Substitutions in a minibinder against a probable nicotinate-nucleotide adenylyltransferase

The binder covers a surface of strands, loops and short helical segments, mostly in the C-terminal half of a probable nicotinate-nucleotide adenylyltransferase from a Flavobacteriaceae bacterium. It is a helical protein of 63 residues and faces the target with its first helix. All structures and outcomes here are computed, and none is measured in the laboratory.

Target sequence: MQKIGLFFGTFDPIHKGHLELINFFIKNSDLEFIWLILTPQSPFKKKTEIQSSSSRLELISIALEGNSKVKINTIEFELPKPNYTFLTLRELKKQYPDNKFILLLGADNIVNFQNWKAYNEILENHELYIYPRKISGPIPNYFINHPKIYWMNAPLIDASSTDIRNKIKNKKSIRNLVPENVCYSILEKKLYI

Starting binder: SERERRRLINKYEFLLNYYTDYMKSDDYADALKEKGIKAEDYAKMVAEMLQQLYDAYIAVANA

Predicted complex (target, then binder):
């Protein structure tokens, strides 16, 4: 059974922090592939601040050019709203029964994972690989001791799509935060202004 | 096994770094004050958890 890491996000835009994590998991884990699961809408972002799905997909494609181990997946756009991760995982198992899906989560998500709808179903059926993030609270002991949760010593990523969008609105440079080809595409298409 | 040792040391290092950063943060100080938890008591609880993880790693590494 091939192990596929699922990296959910709005990627609005994709940035070097995302790419560093992706490269870490490819080089330092048992994952054969990473699928970027593009989220139609983040529950924590204003709808008017989310770039169109086609623009986000284009930037991801540009950023991932030449990497055969990373794929974009848009299954959540075909699912009823709101998009709950446990439902997305069920659909992925239905469509790809020969794959083992592993959920890649930041530490900021594991802190509140007990509040996710059907979180126990997710843990019954999937392993979680946790990467570092700027902390947002203590991690519940139940998760620290859970046999299906693995802690990954990935680089601590200090970049965020929100900061990038704010810098663009304030006419600040983002050249060091995204790949050069992504930067040119954002500027050429006047995204996030 | 080597896989088990690596899993245990990765977990220890992850949580050590995570809680080291947490206990330096403004959010930590505010959260302890809000909940009425003494910083000393919380730090002791974190240190005990990290010690248990390190001991588990040593036990596997020496087996």
């Amino acid at each position: 059974m091939q192990k596929i890491g699922l990296f959910f996000g709005t990627f609005d835009p994709i940035h070097k922090g995302h790419l560093e994590l992706i490269n870490f998991f490819i080089k330092n884990s048992d994952l054969e592939f990473i699928w970027l699961i593009l989220t139609p809408q983040s529950p924590f972002k204003k709808k008017t601040e989310i770039q169109s799905s086609s623009s986000r997909l284009e930037l991801i494609s540009i950023a991932l050019e030449g990497n055969s181990k990373v794929k974009i997946n848009t299954i959540e756009f075909e699912l009823p709203k709101p998009n709950y991760t446990f439902l997305t995982l069920r659909e992925l198992k239905k469509q790809y029964p020969d794959n083992k899906f592993i959920l890649l989560l930041g530490a900021d998500n594991i802190v509140n994972f007990q509040n996710w709808k059907a979180y126990n179903e997710i843990l019954e059926n999937h392993e979680l690989y946790i990467y570092p993030r700027k902390i947002s609270g203590p991690i519940p002991n139940y998760f620290i001791n859970h046999p299906k949760i693995y802690w990954m010593n990935a680089p601590l990523i200090d970049a965020s799509s929100t900061d990038i969008r704010n810098k663009i609105k304030n006419k600040k440079s983002i050249r060091n935060l995204v790949p050069e080809n992504v930067c040119y595409s954002i500027l050429e298409k006047k995204l996030y202004i | 096994s080597e896989r088990e040792r690596r899993r245990l040391i990765n977990k220890y290092e992850f949580l050590l770094n995570y809680y080291t950063d947490y206990m330096k943060s403004d959010d930590y100080a505010d959260a302890l004050k809000e909940k009425g938890i003494k910083a000393e008591d919380y730090a002791k609880m974190v240190a005990e958890m990290l010690q248990q993880l390190y001991d588990a790693y040593i036990a596997v590494a020496n087996a």

Each step makes one or more substitutions in the reference, the best design up to that point, and is compared with it.

In step 1, the binder carrying L15M is predicted to outperform the starting design. Leu15, in the first helix, packs against the target's Ile144 alone, whereas Met15 also reaches Ile139 and Trp151. The longer, flexible side chain probably fills this hydrophobic patch better. The binder's Arg7, Tyr18 and Asp21 also gain contacts, and the variant becomes the reference.

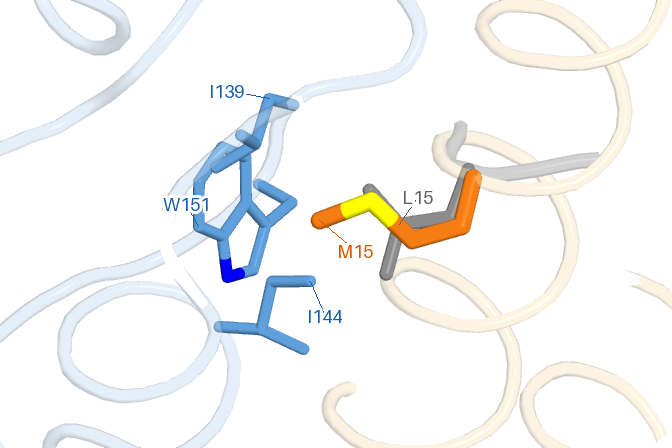
L15M beside target Ile139, Ile144 and Trp151, with the old side chain gray, the new one orange and target residues blue. Throughout, dashed lines are the polar contacts of just the one model drawn; the text goes by what most predictions agree on, which may be fewer bonds.

In step 2, M45A leaves the binder weaker in the prediction and is discarded. Neither residue at this third-helix position makes steady contact with the target, so the interface does not explain the loss. Methionine may support the binder's own packing.

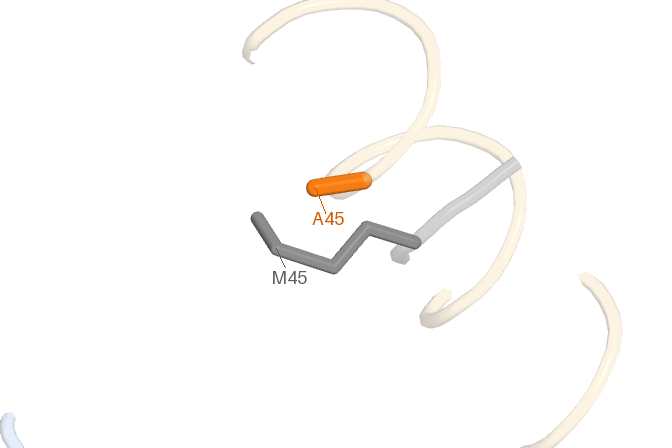
M45A, with no target residue near enough to be drawn.

Introducing R7N in step 3 is expected to leave binding about the same. Arg7 hydrogen-bonds to the backbone of the target's His146, Pro147 and Ile149 and packs against Pro147 and Tyr150. The shorter asparagine retains only the Tyr150 contact, which suggests that those hydrogen bonds add little net strength. The reference stands.

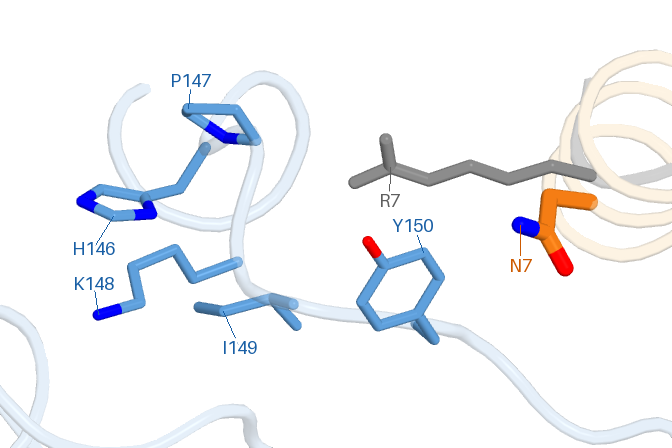
R7N beside the target segment from His146 to Tyr150.

The interaction made by the Y19L variant in step 4 loses predicted strength. Tyr19, in the first helix, rests on the target's Pro138 and hydrogen-bonds to the backbone of Ile139. Leucine, shorter and without a hydroxyl, makes no lasting contact, a likely cause of the loss. Tyr19 stays.

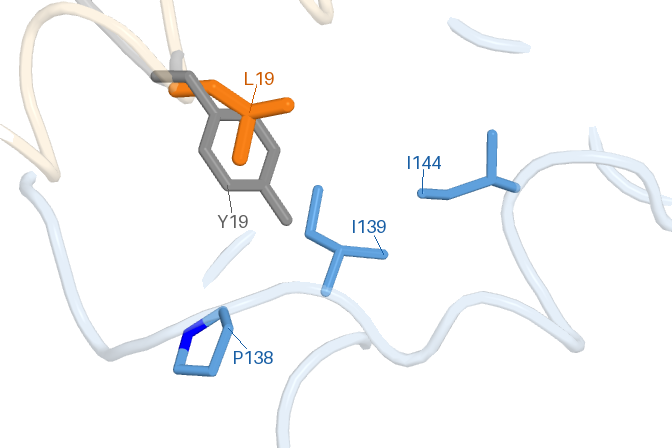
Y19L near target Pro138, Ile139 and Ile144.

Step 5 sets F14T against the reference, and the predicted binding is far weaker. Phe14, midway along the first helix, sits among the target's Ile130, Tyr131, Pro132, Trp151 and Met152, while its backbone hydrogen-bonds to Asn153. With threonine, the binder cannot be placed reliably. A small polar side chain probably leaves this hydrophobic site unfilled, and Phe14 is kept.

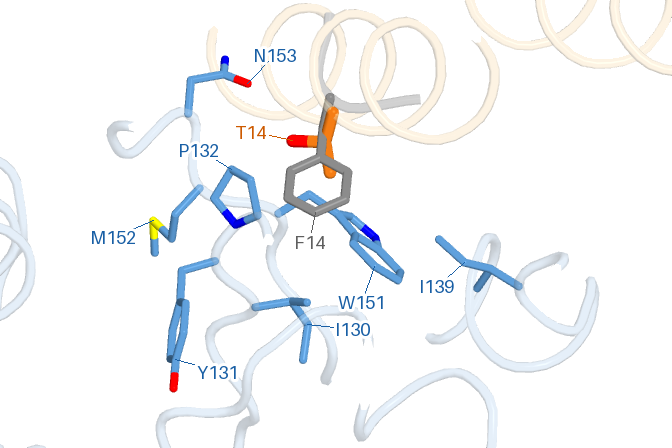
F14T, laid onto the reference pose, among target Ile130, Tyr131, Pro132, Trp151 and Met152.

Modelled engagement of the target by the M15F/Y18W variant in step 6 falls sharply. Phe15 touches the same residues as Met15. Tyr18 packs against the target's Ala107, Ile135, Gly137 and Ile139 and hydrogen-bonds to the Gly137 backbone, but Trp18 keeps only Ile135. The binder shifts, and its Asn10 and Phe14 lose their bonds to Asn153. The added bulk may crowd the interface, although neither substitution can be blamed alone. Both are dropped.

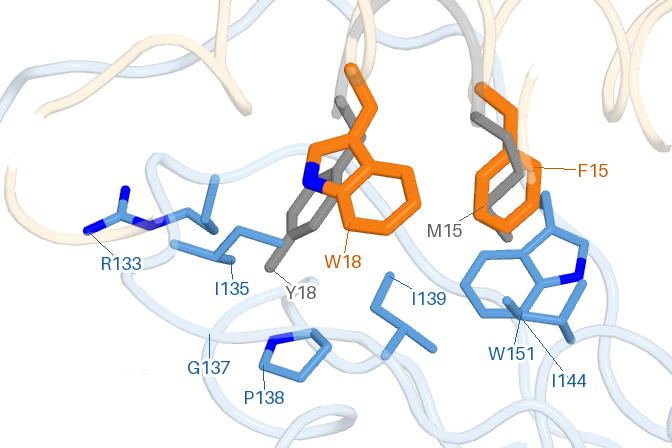
M15F/Y18W near target Ile135, Gly137, Ile139, Ile144 and Trp151.

In step 7, the binder carrying N10L/E13R is predicted to underperform the reference. Asn10 and Glu13, a helical turn apart, both hydrogen-bond to the target's Asn153. Leucine and arginine only graze it, and the backbone bond from the binder's Phe14 also disappears. Losing all these polar links together may account for the result, and the pair is not retained.

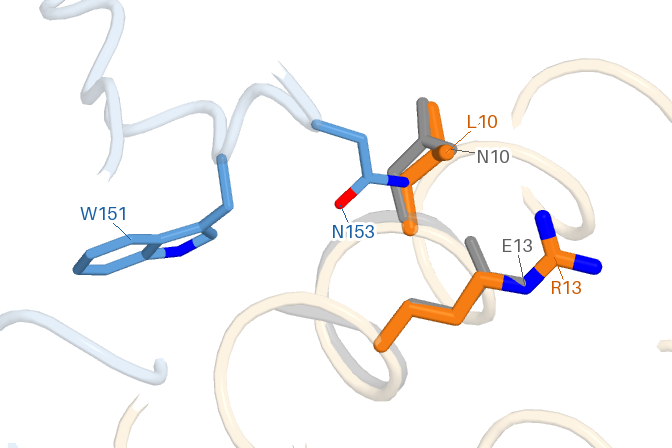
N10L/E13R beside target Trp151 and Asn153.

In step 8, Y42W/L53M leaves the binder with lower predicted affinity and is set aside. Both positions lie in the third helix. Tyr42 brushes the target's Pro138, while Trp42 has no steady contact. Leu53 lightly touches Ile144 and Asn145, and Met53 only Ile144. Such marginal changes offer little explanation.

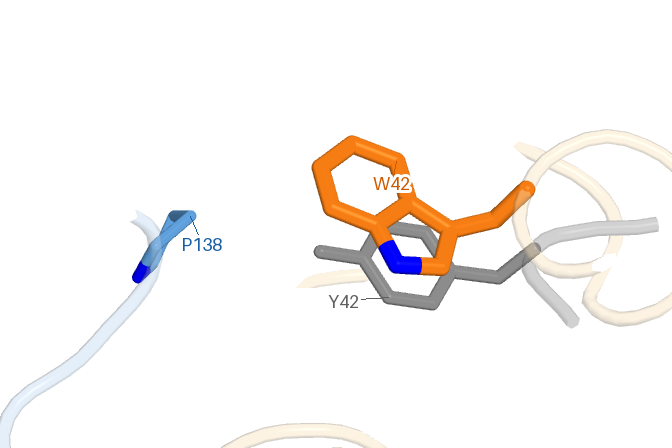
Y42W near target Pro138.

Introducing F14M/M15V in step 9 is expected to lower binding greatly. The variant has no dependable pose, so its contacts cannot be described. Both residues remain hydrophobic, but position 14 loses its flat ring and position 15 its reach. Either could loosen the packing around the target's Trp151, and neither is carried forward.

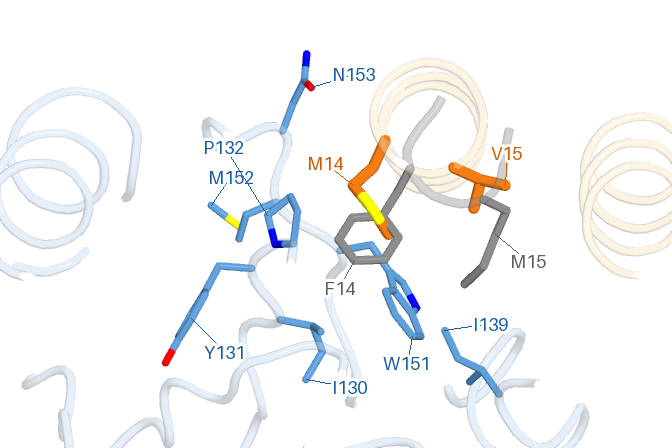
F14M/M15V near target Ile130, Pro132, Ile139, Trp151 and Met152.

The interaction made by the K11E/F14V variant in step 10 loses much of its computed strength, again with no reliable placement. Lys11 packs against the target's Ile144 and Trp151 and donates a hydrogen bond to the Ile144 backbone, which a charged glutamate cannot do. Removing the Phe14 ring could suffice to explain the loss, as step 5 suggests, so the cost of the charge reversal is unknown. The reference is unchanged.

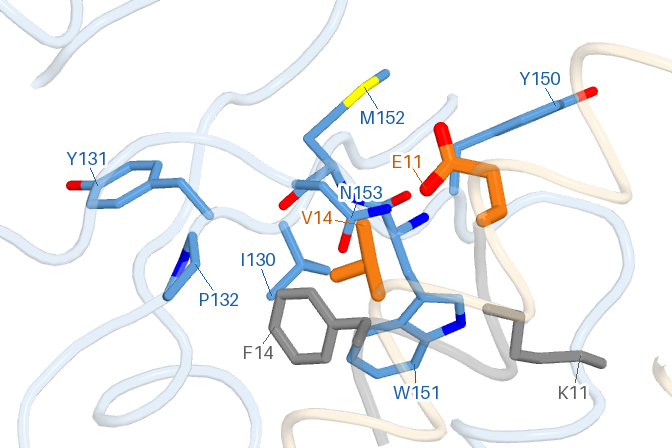
K11E/F14V, laid onto the reference pose, near target Ile130, Pro132, Trp151 and Met152.

Step 11 compares R3P with the reference, and the two are predicted to be roughly equivalent. Arg3, at the start of the first helix, lies close to the target's similarly charged Lys3. Proline removes that pairing and makes no steady contact of its own. The position appears to contribute little in this design, and Arg3 remains.

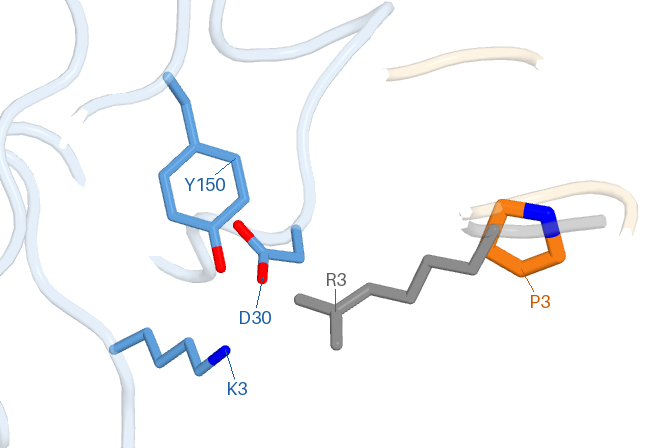
R3P near target Lys3, Asp30 and Tyr150.

Predicted engagement of the target by the R7I/Y19F variant in step 12 wanes. Ile7 touches only the target's Tyr150, like the tolerated asparagine of step 3. Phe19 packs against Ile139 and Ile144 but gives up Pro138 and the hydrogen bond to the Ile139 backbone. Together with step 4, this points to a role for the tyrosine hydroxyl, though the pair does not isolate it. Neither substitution is adopted.

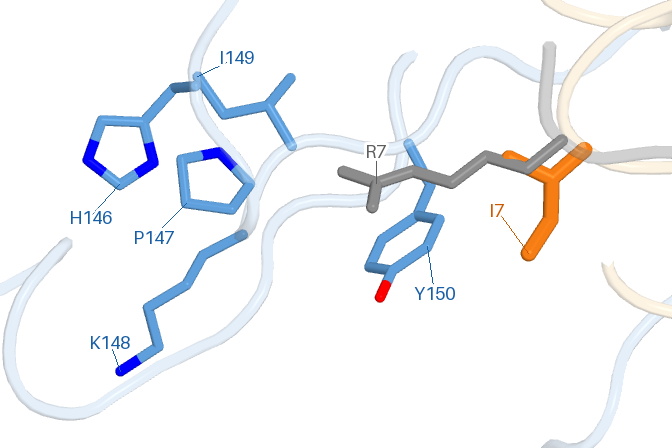
R7I beside the target segment from His146 to Tyr150.

In step 13, the binder carrying Y18L/D21V is predicted to match the reference approximately. Leu18 keeps only the target's Ile135, and Val21 loses the contact that Asp21 makes with that residue. The binder shifts, bringing its Tyr19 onto Ile135 and Tyr22 onto Pro132, while the side chains of Asn10 and Glu13 release Asn153. The new packing may offset the losses. The reference stands.

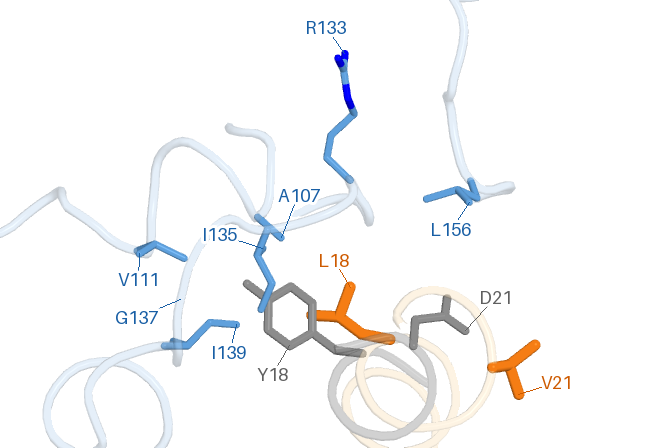
Y18L/D21V near target Ala107, Ile135, Gly137 and Ile139.

In step 14, D27A leaves the binder stronger in the prediction and enters the reference. Asp27, in the second helix, only just reaches the target's Ile135, and alanine makes no steady contact. No new interaction explains the gain. Removing a charge near a hydrophobic residue, or stabilizing the helix, may help.

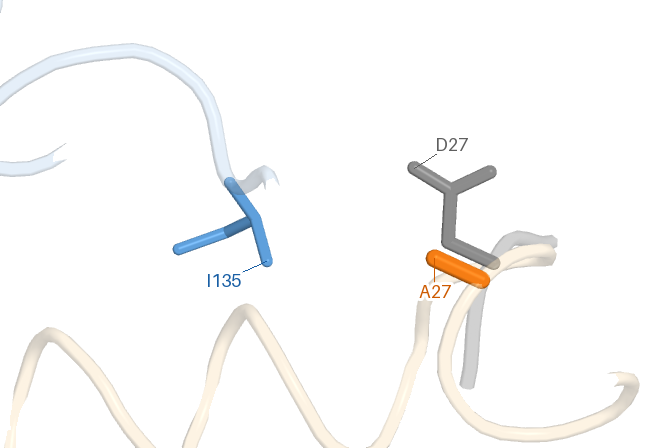
D27A near target Ile135.

Introducing K11R/L16K in step 15 is expected to raise binding. Arg11 preserves the contacts of Lys11 with the target's Ile144 and Trp151, and position 16 has no steady target contact before or after. Elsewhere, the binder's Arg3 gains a salt bridge with Glu127 and hydrogen bonds to Tyr129 and Tyr150, while Arg7 and Asn10 each lose a hydrogen bond. The benefit may therefore be indirect and cannot be assigned to either substitution. Both are carried forward.

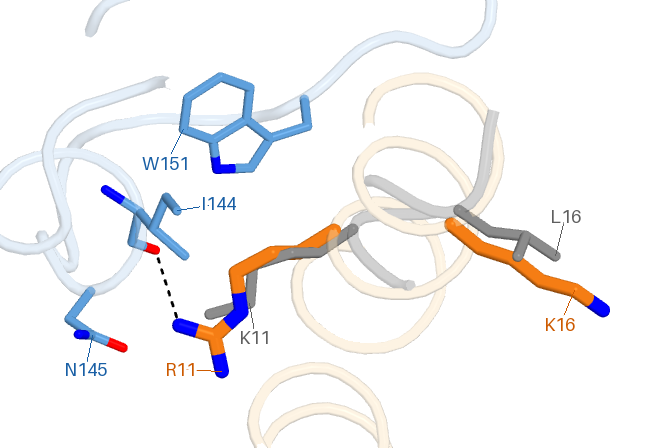
K11R/L16K with target Ile144, Asn145 and Trp151.

The interaction made by the Y18L variant in step 16 keeps about the same predicted strength. Leucine loses the hydrogen bond to the target's Gly137 backbone but still packs against Ala107, Ile135 and Ile139. Hydrophobic contact thus seems to matter more here than the hydroxyl. With no clear gain, Tyr18 stays.

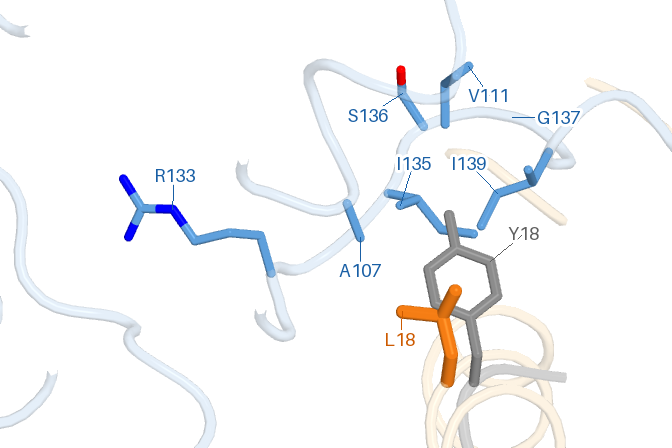
Y18L among target Ala107, Ile135, Gly137 and Ile139.

The best design overall is that of step 15, carrying K11R/L15M/L16K/D27A. It is predicted to bind far better than the starting design, and its interface is modelled with confidence.

Final binder: SERERRRLINRYEFMKNYYTDYMKSDAYADALKEKGIKAEDYAKMVAEMLQQLYDAYIAVANA

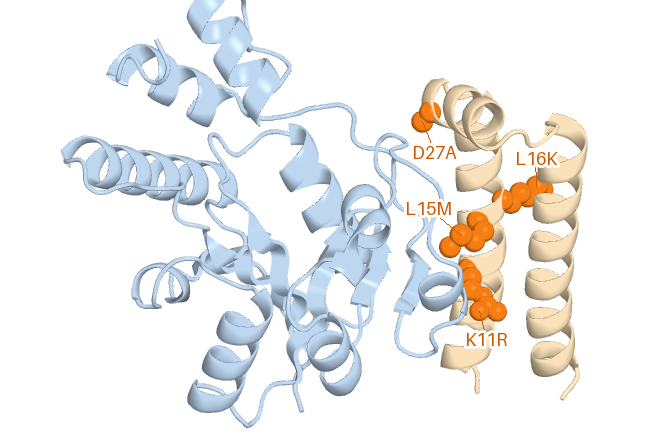
The final complex, with the target pale blue, the binder pale orange and the side chains that differ from the start as orange spheres.

For this target, the predictions favor one helix laid across the hydrophobic surface around Trp151, Pro132, Ile139 and Ile144. Binder position 14 needs phenylalanine among the residues tried, since every variant lacking it fares far worse. Position 15 favors the reach of methionine, and position 19 a tyrosine that can hydrogen-bond to the target's Ile139 backbone. Position 18 accepts tyrosine or leucine, while position 11 suits a long basic side chain that packs against Ile144 and bonds to its backbone. Positions 3 and 7 tolerate the single substitutions tried, and at the periphery alanine is preferred to aspartate at position 27.

The predictions argue against removing the Phe14 ring, enlarging positions 15 and 18 together, or jointly replacing Asn10 and Glu13 with leucine and arginine beside the target's Asn153. They also disfavor trimming the binder's Met45, even though it makes no steady contact with the target.